Client: My target is deoxyuridine 5'-triphosphate nucleotidohydrolase: MFLKIQGLNDGVKELYKNHPKPLPGDAGFDLYSPESITIKAGETKAVDLQIKASAHKDSQTAESIPYFIMPRSSISKTPLRLANSVGLIDAGYRGNLMALLDNIKDTDYTIEKGQRLLQAVAFDGSQISFELVEQLSTTVRGEGGIGSTGR

My starting minibinder is: STDPEDQPEVEMIMRELRAVARSTPEARRMLAPIVRAALERDAQGQNTVAVQAPGVDTTDPERLRLSPRAARRLFRELRDLLAEMEAAEAQ

The predicted pose of the binder on its target:
């Protein structure tokens, strides 16, 4: 799978410029926390990842596809859990990527800038590569009718 | 489906999941465990699925979750999809 990523500020762009190249057999693409965020004991918070993305079968395919957002195994070392079992990103979604995080313990937790608690995963489990873009394309949806269905 | 609780993004996501499930044995082997884990969490009463789609309010934690009706529909369709993938692997 190929991700086009629009960073919404210079700090998050810098994090993704340093994103490691995938190793053979890697299925997940790690997502950064763009800033330090405190989630209070027992709180559910929608955390803004400060990126927009489109997913494609490869770098040559214009049509976008849906994908998962899932927790990384490292989340188990924190009091945080993804409030849903799986995040589903529709092929037409061009808003900020969000994660619903529950603090299931009795202590506050601060997520640090650059911490990786989450990953993008292809529906078919294919390896993920990416590029940073200044603006996501609207070709499939914008050409089909402005304000039309979420296809 | 014009009912606001049906959330049409479920239909579109299920179309893509079915296409992947019917593509290759490798795709099914990757997808089936993810679907099974989601179904197991639903059976434990812990499940919410968050869908990010056009027209969803992503600033409100309650709006990132499917409605109870849309969630029941999604999990029914995910059960059927898992059964299809497992039947295909048994061939």
């Amino acid at each position: 799978m190929f991700l086009k990523i629009q960073g919404l500020n210079d700090g998050v762009k810098e994090l993704y410029k340093n994103h490691p190249k995938p190793l053979p057999g890697d299925a997940g693409f790690d997502l950064y926390s763009p800033e330090s965020i405190t989630i209070k004991a027992g709180e559910t918070k929608a955390v803004d990842l400060q990126i927009k993305a489109s997913a494609h079968k490869d770098s040559q395919t214009a049509e976008s596809i849906p994908y998962f957002i899932m927790p990384r195994s490292s989340i188990s070392k924190t009091p945080l859990r993804l409030a849903n079992s799986v995040g589903l990103i529709d092929a037409g979604y061009r808003g900020n990527l969000m994660a619903l995080l529950d603090n299931i313990k009795d202590t506050d937790y601060t997520i640090e800038k650059g911490q990786r608690l989450l990953q993008a995963v292809a529906f078919d489990g294919s390896q993920i590569s990416f590029e940073l873009v200044e603006q996501l394309s609207t070709t499939v949806r914008g050409e089909g009718g402005i304000g039309s269905t979420g296809r | 489906s014009t009912d606001p609780e049906d959330q049409p993004e479920v239909e579109m996501i299920m179309r893509e999941l079915r296409a992947v499930a019917r593509s290759t044995p490798e795709a099914r082997r990757m997808l089936a465990p993810i679907v099974r884990a989601a179904l197991e969490r639903d059976a434990q009463g812990q499940n919410t699925v968050a869908v990010q789609a056009p027209g969803v309010d992503t600033t409100d934690p309650e709006r990132l979750r499917l409605s109870p009706r849309a969630a029941r529909r999604l999990f029914r369709e995910l059960r059927d999809l898992l059964a299809e993938m497992e039947a295909a692997e048994a061939q």

Where does it sit?

Consultant: Its short strand pairs with the target's backbone at Leu88 and Asp90, while its first two helices cover target Phe68 and Phe123. All structures and binding outcomes here are computed, not measured. Each mutant is compared with the reference, the best design so far.

Client: Binder Leu31, in helix 2, rests on target Phe68. True or false: L31Y would outperform the starting design.

Consultant: False, it is predicted to do far worse. No reliable pose emerges, so I can only infer that tyrosine is too bulky here.

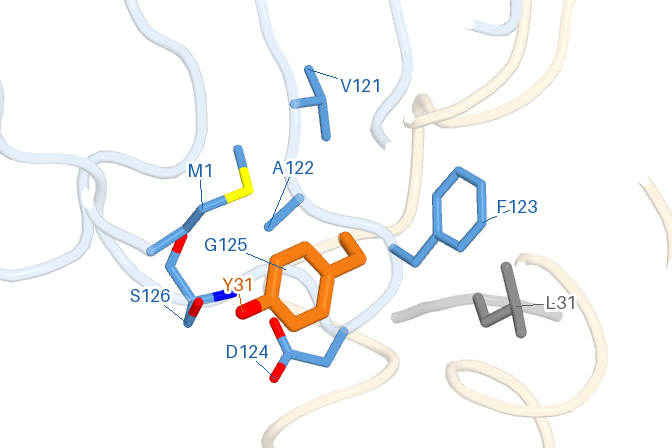
L31Y overlaid on the reference pose near target Phe123 and Asp124, with the old side chain gray, the new one orange and target residues blue. Dashes in these pictures mark polar contacts in a single prediction; the description keeps to bonds found in a majority of the models.

Client: Binder Glu9, in helix 1, has no consistent target contact. Would E9F outcompete the reference?

Consultant: Yes, the prediction is that it would, so it becomes the reference. Phe9 lies against target Leu88 and Asp90, probably helping by covering the nonpolar leucine.

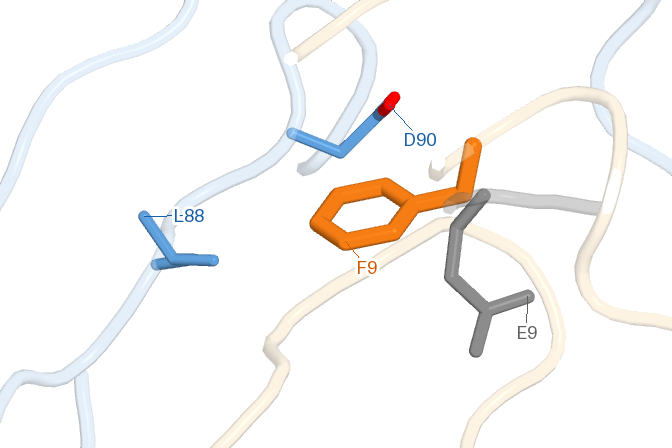
E9F beside target Leu88 and Asp90.

Client: The binder's loop residue Pro54 touches target Asp90, Gly92 and Tyr93. Does P54F strengthen, weaken or preserve binding?

Consultant: Weakens it greatly, by this estimate. The binder's placement becomes uncertain; perhaps the loop needs proline's compact, rigid ring.

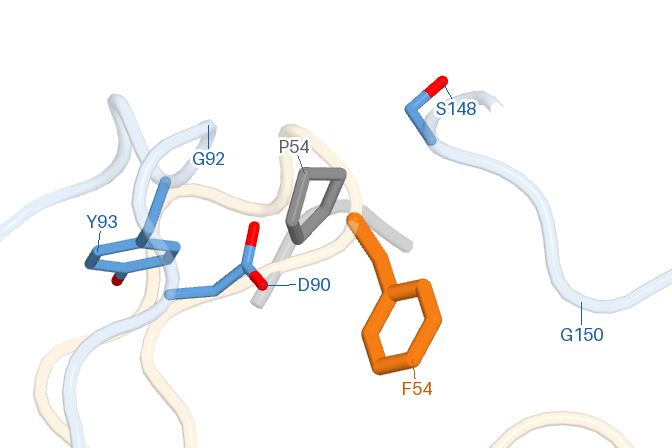
P54F overlaid on the reference pose near target Asp90, Gly92 and Tyr93.

Client: Next door, binder Ala53 touches target Asp90. True or false: A53M would bind better.

Consultant: False, predicted binding is far worse, with no dependable pose. A long, greasy side chain may be a poor neighbor for that carboxylate.

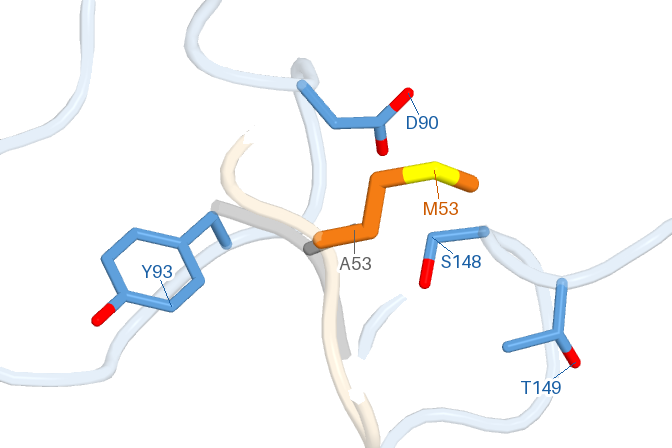
A53M near target Asp90 and Tyr93.

Client: Back to binder Leu31, on target Phe68. Would L31I outcompete the reference?

Consultant: No, it is expected to lose. Ile31 meets target Phe123 instead of Phe68. Together with the tyrosine result, that suggests leucine's shape matters beyond its hydrophobicity.

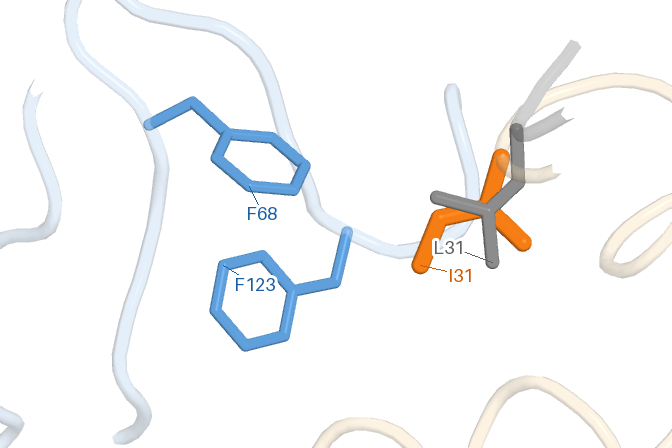
L31I with target Phe68 and Phe123.

Client: Binder Leu17, in helix 1, touches target Phe123, and the binder's loop residue Thr58 hydrogen-bonds to target Tyr93. What is your estimate for L17A with T58P?

Consultant: Much weaker predicted binding, without a trustworthy pose. Alanine offers less nonpolar surface and proline lacks threonine's hydroxyl; either or both could be responsible.

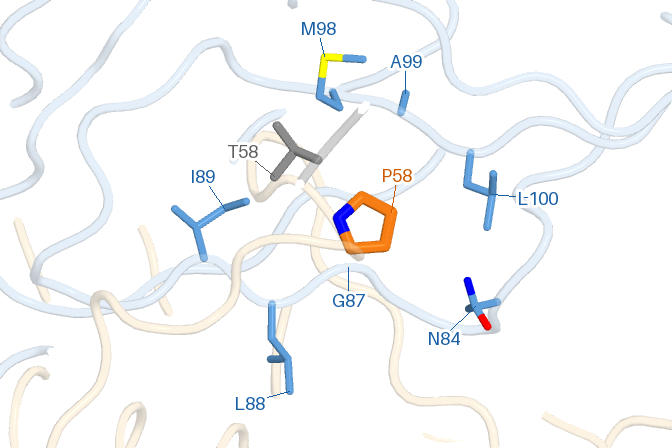
T58P overlaid on the reference pose near target Met98 and Leu100.

Client: Binder Phe9 covers target Leu88 and Asp90, while Gln52, on the binder's strand, contacts target Ile89, Tyr93 and Met98. True or false: F9R with Q52Y would outperform the reference.

Consultant: False, they roughly tie in the prediction, so the reference stays. Arg9 finds no lasting partner, while Tyr52 keeps the strand's contacts and adds target Gly87. A loss and a gain may cancel, but neither substitution is tested alone.

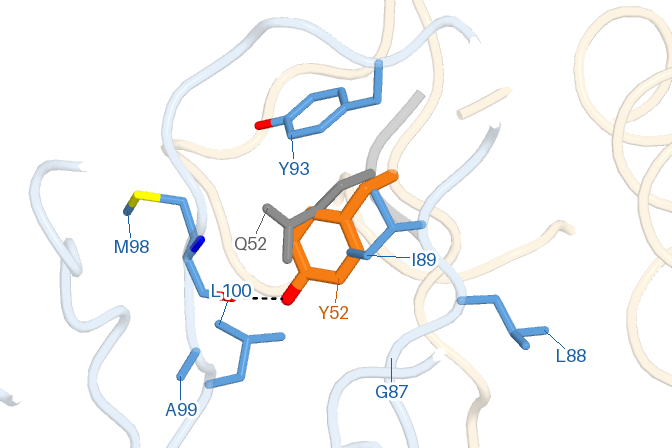
Q52Y among target Gly87, Ile89, Tyr93 and Met98.

Client: Binder Met30, in helix 2, touches target Gly125. Would M30R outcompete the reference?

Consultant: Yes, it is predicted to, and it carries forward. Arg30 reaches target Asp124 as well as Gly125, so its positive charge plausibly suits this acidic loop.

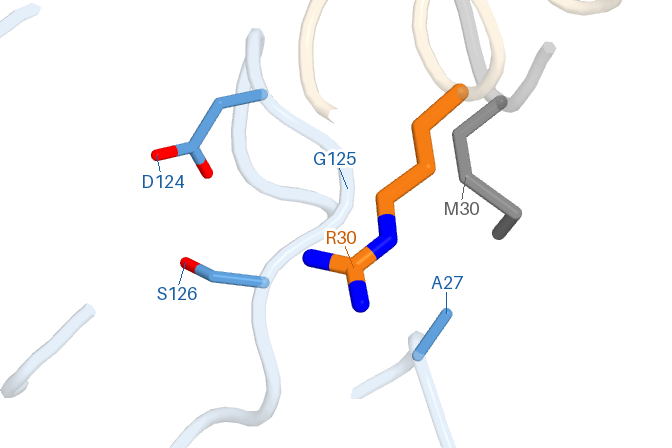
M30R beside target Asp124 and Gly125.

Client: Binder Ala38, also in helix 2, only grazes target Ser85 and Val86. Does A38I strengthen, weaken or preserve binding?

Consultant: Strengthens, by this estimate, and it joins the reference. Ile38 nestles against target Phe68 and Val86, apparently filling space that alanine leaves empty. Binder Leu17 also gains contact with that phenylalanine, while binder Leu31 loses it.

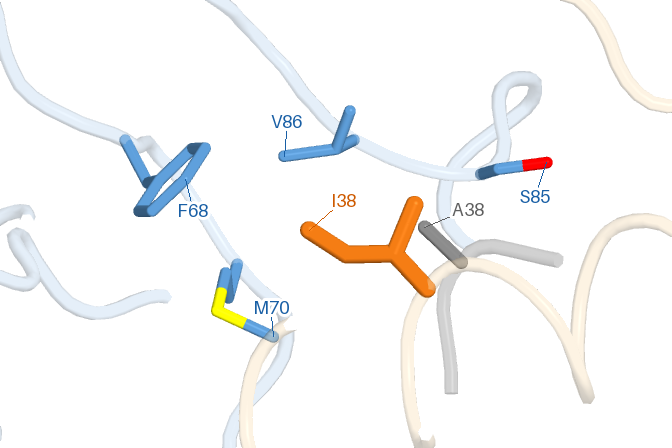
A38I with target Phe68, Met70 and Val86.

Client: Ala50, on the binder's strand, touches target Asn84 and pairs with the target's backbone at Val86 and Leu88. True or false: A50F would outperform the reference.

Consultant: False, it is modelled as underperforming. Phe50 keeps the pairing and adds target Leu82, Gly87 and Ala99, so the contacts don't explain the loss. Crowding is one possibility.

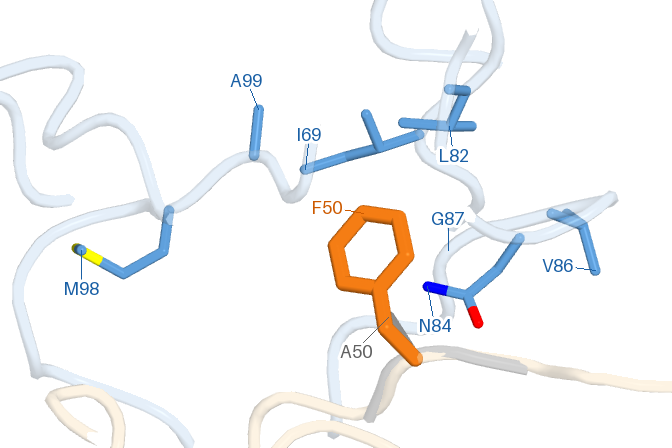
A50F among target Leu82, Asn84, Gly87 and Ala99.

Client: Binder Gln52 hydrogen-bonds to the target's backbone at Leu88, Asp90 and Met98. Would Q52R outcompete the reference?

Consultant: No, the prediction has it losing. Those bonds disappear, and Arg52 merely brushes target Asp90 and Tyr93. Since tyrosine keeps the bonds, charge in this partly nonpolar spot seems a likelier problem than size.

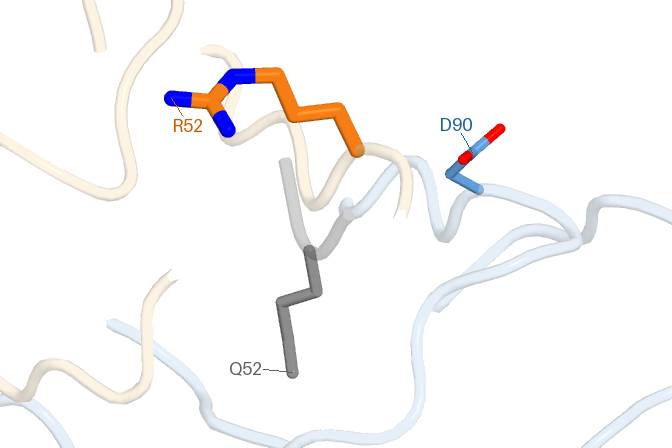
Q52R near target Asp90, with the reference binder overlaid on the new pose.

Client: Binder Val49, just before the strand, rests on target Val86 and Leu88. What is your best estimate for V49R?

Consultant: It sharply weakens computed binding. Arg49 hardly reaches target Asn84, and its neighbors lose backbone bonds to target Ser85 and Val86. A charge on this nonpolar patch probably disrupts the pairing.

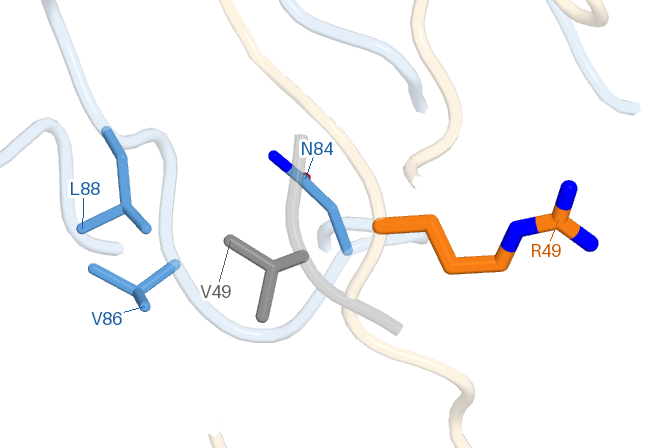
V49R near target Asn84, Val86 and Leu88.

Client: Return to binder Ala53, against target Asp90. True or false: A53R would outperform the reference.

Consultant: True, as predicted, and it is kept. Arg53 still touches Asp90, and binder Thr58 regains target Met98. Methionine is also long yet fares badly in an earlier reference, so complementary charge is the likely advantage.

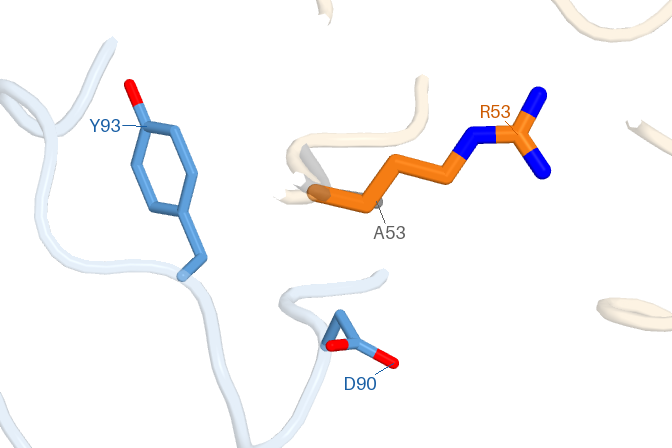
A53R beside target Asp90 and Tyr93.

Client: The binder's loop residue Thr48 touches target Asn84 and shares a backbone bond with target Ser85. Would T48E outcompete the reference?

Consultant: Plausibly not; the predictions look evenly matched, so Thr48 stays. Glu48 keeps both interactions, suggesting the backbone matters more than the side chain.

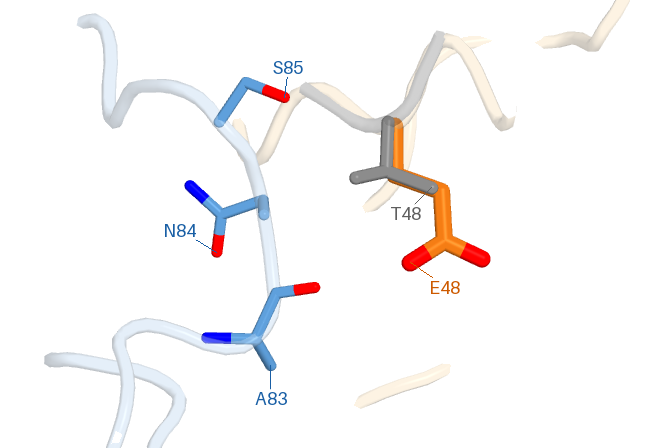
T48E with target Asn84 and Ser85.

Client: Binder Asp42, in helix 2, hydrogen-bonds to target Ser85, and binder Leu74, in helix 3, skims target Leu88. Does D42A with L74F strengthen, weaken or preserve binding?

Consultant: Strengthens, by this estimate, and both carry forward. Ala42 gives up its bond, Phe74 covers target Val86 and Leu88, and binder Gln46 and Thr48 gain bonds to the target's backbone. Better packing or a resettled loop could explain it, but neither substitution can be credited alone.

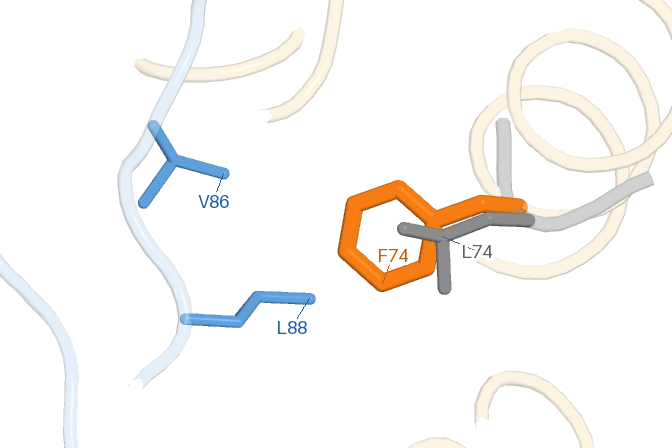
L74F beside target Val86 and Leu88.

Client: The binder's loop residue Asp57 has no regular target partner. True or false: D57E would outperform the reference.

Consultant: False, a near tie is predicted, and Asp57 stays. Glu57 reaches target Gly95 while binder Thr58 loses target Met98, perhaps an even trade.

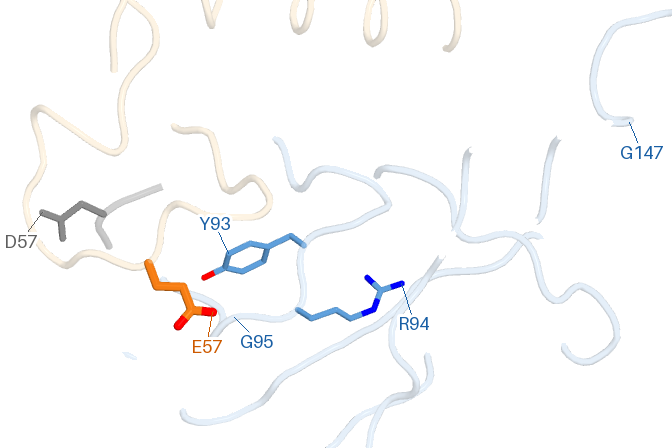
D57E near target Tyr93, Arg94 and Gly95.

Client: Binder Gly55, in the same loop, also lacks a stable contact. Would G55A outcompete the reference?

Consultant: Plausibly not; they are modelled as about equal. Ala55 finds no steady partner either, so its methyl group probably adds little.

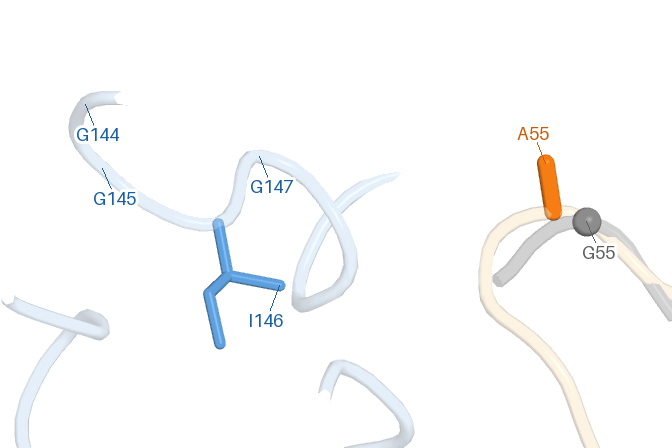
G55A near target Gly145, Ile146 and Gly147.

Client: Which design comes out best overall?

Consultant: The one carrying E9F, M30R, A38I, D42A, A53R and L74F: STDPEDQPFVEMIMRELRAVARSTPEARRRLAPIVRAILERAAQGQNTVAVQRPGVDTTDPERLRLSPRAARRFFRELRDLLAEMEAAEAQ

It is predicted to bind far better than the start, with a confidently modelled interface.

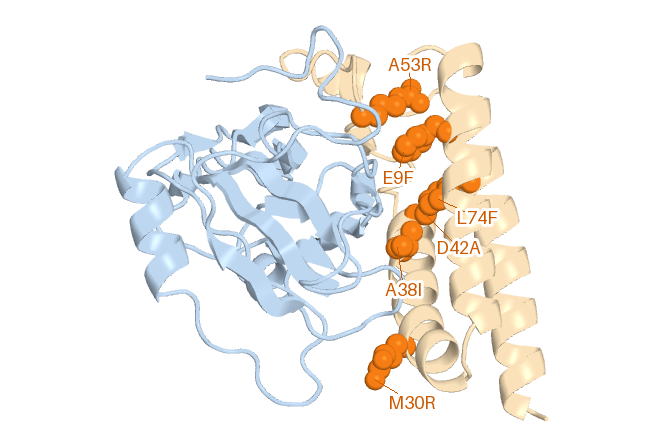
The final complex, with the target pale blue, the binder pale orange and the substituted side chains as orange spheres.

Client: So what does this target want from a binder?

Consultant: The predictions favor a strand paired with the target's backbone from Val86 to Asp90, with small Ala50 and uncharged Gln52 on the binder, flanked by nonpolar Val49 and compact Pro54. They also favor hydrophobic cover: binder Phe9, Ile38 and Phe74 over the target's Val86 and Leu88 patch, and binder Ile13, Leu17 and Ile34 over its Phe68 and Phe123 patch. At the edges, they favor binder arginines at 30 and 53, facing target Asp124 and Asp90 respectively.

They disfavor arginine at binder positions 49 and 52, phenylalanine at 50 and 54, methionine at 53, and tyrosine or isoleucine at 31. Extra bulk seems to pay where there is room to fill, and positive charge where an acidic partner lies at the rim.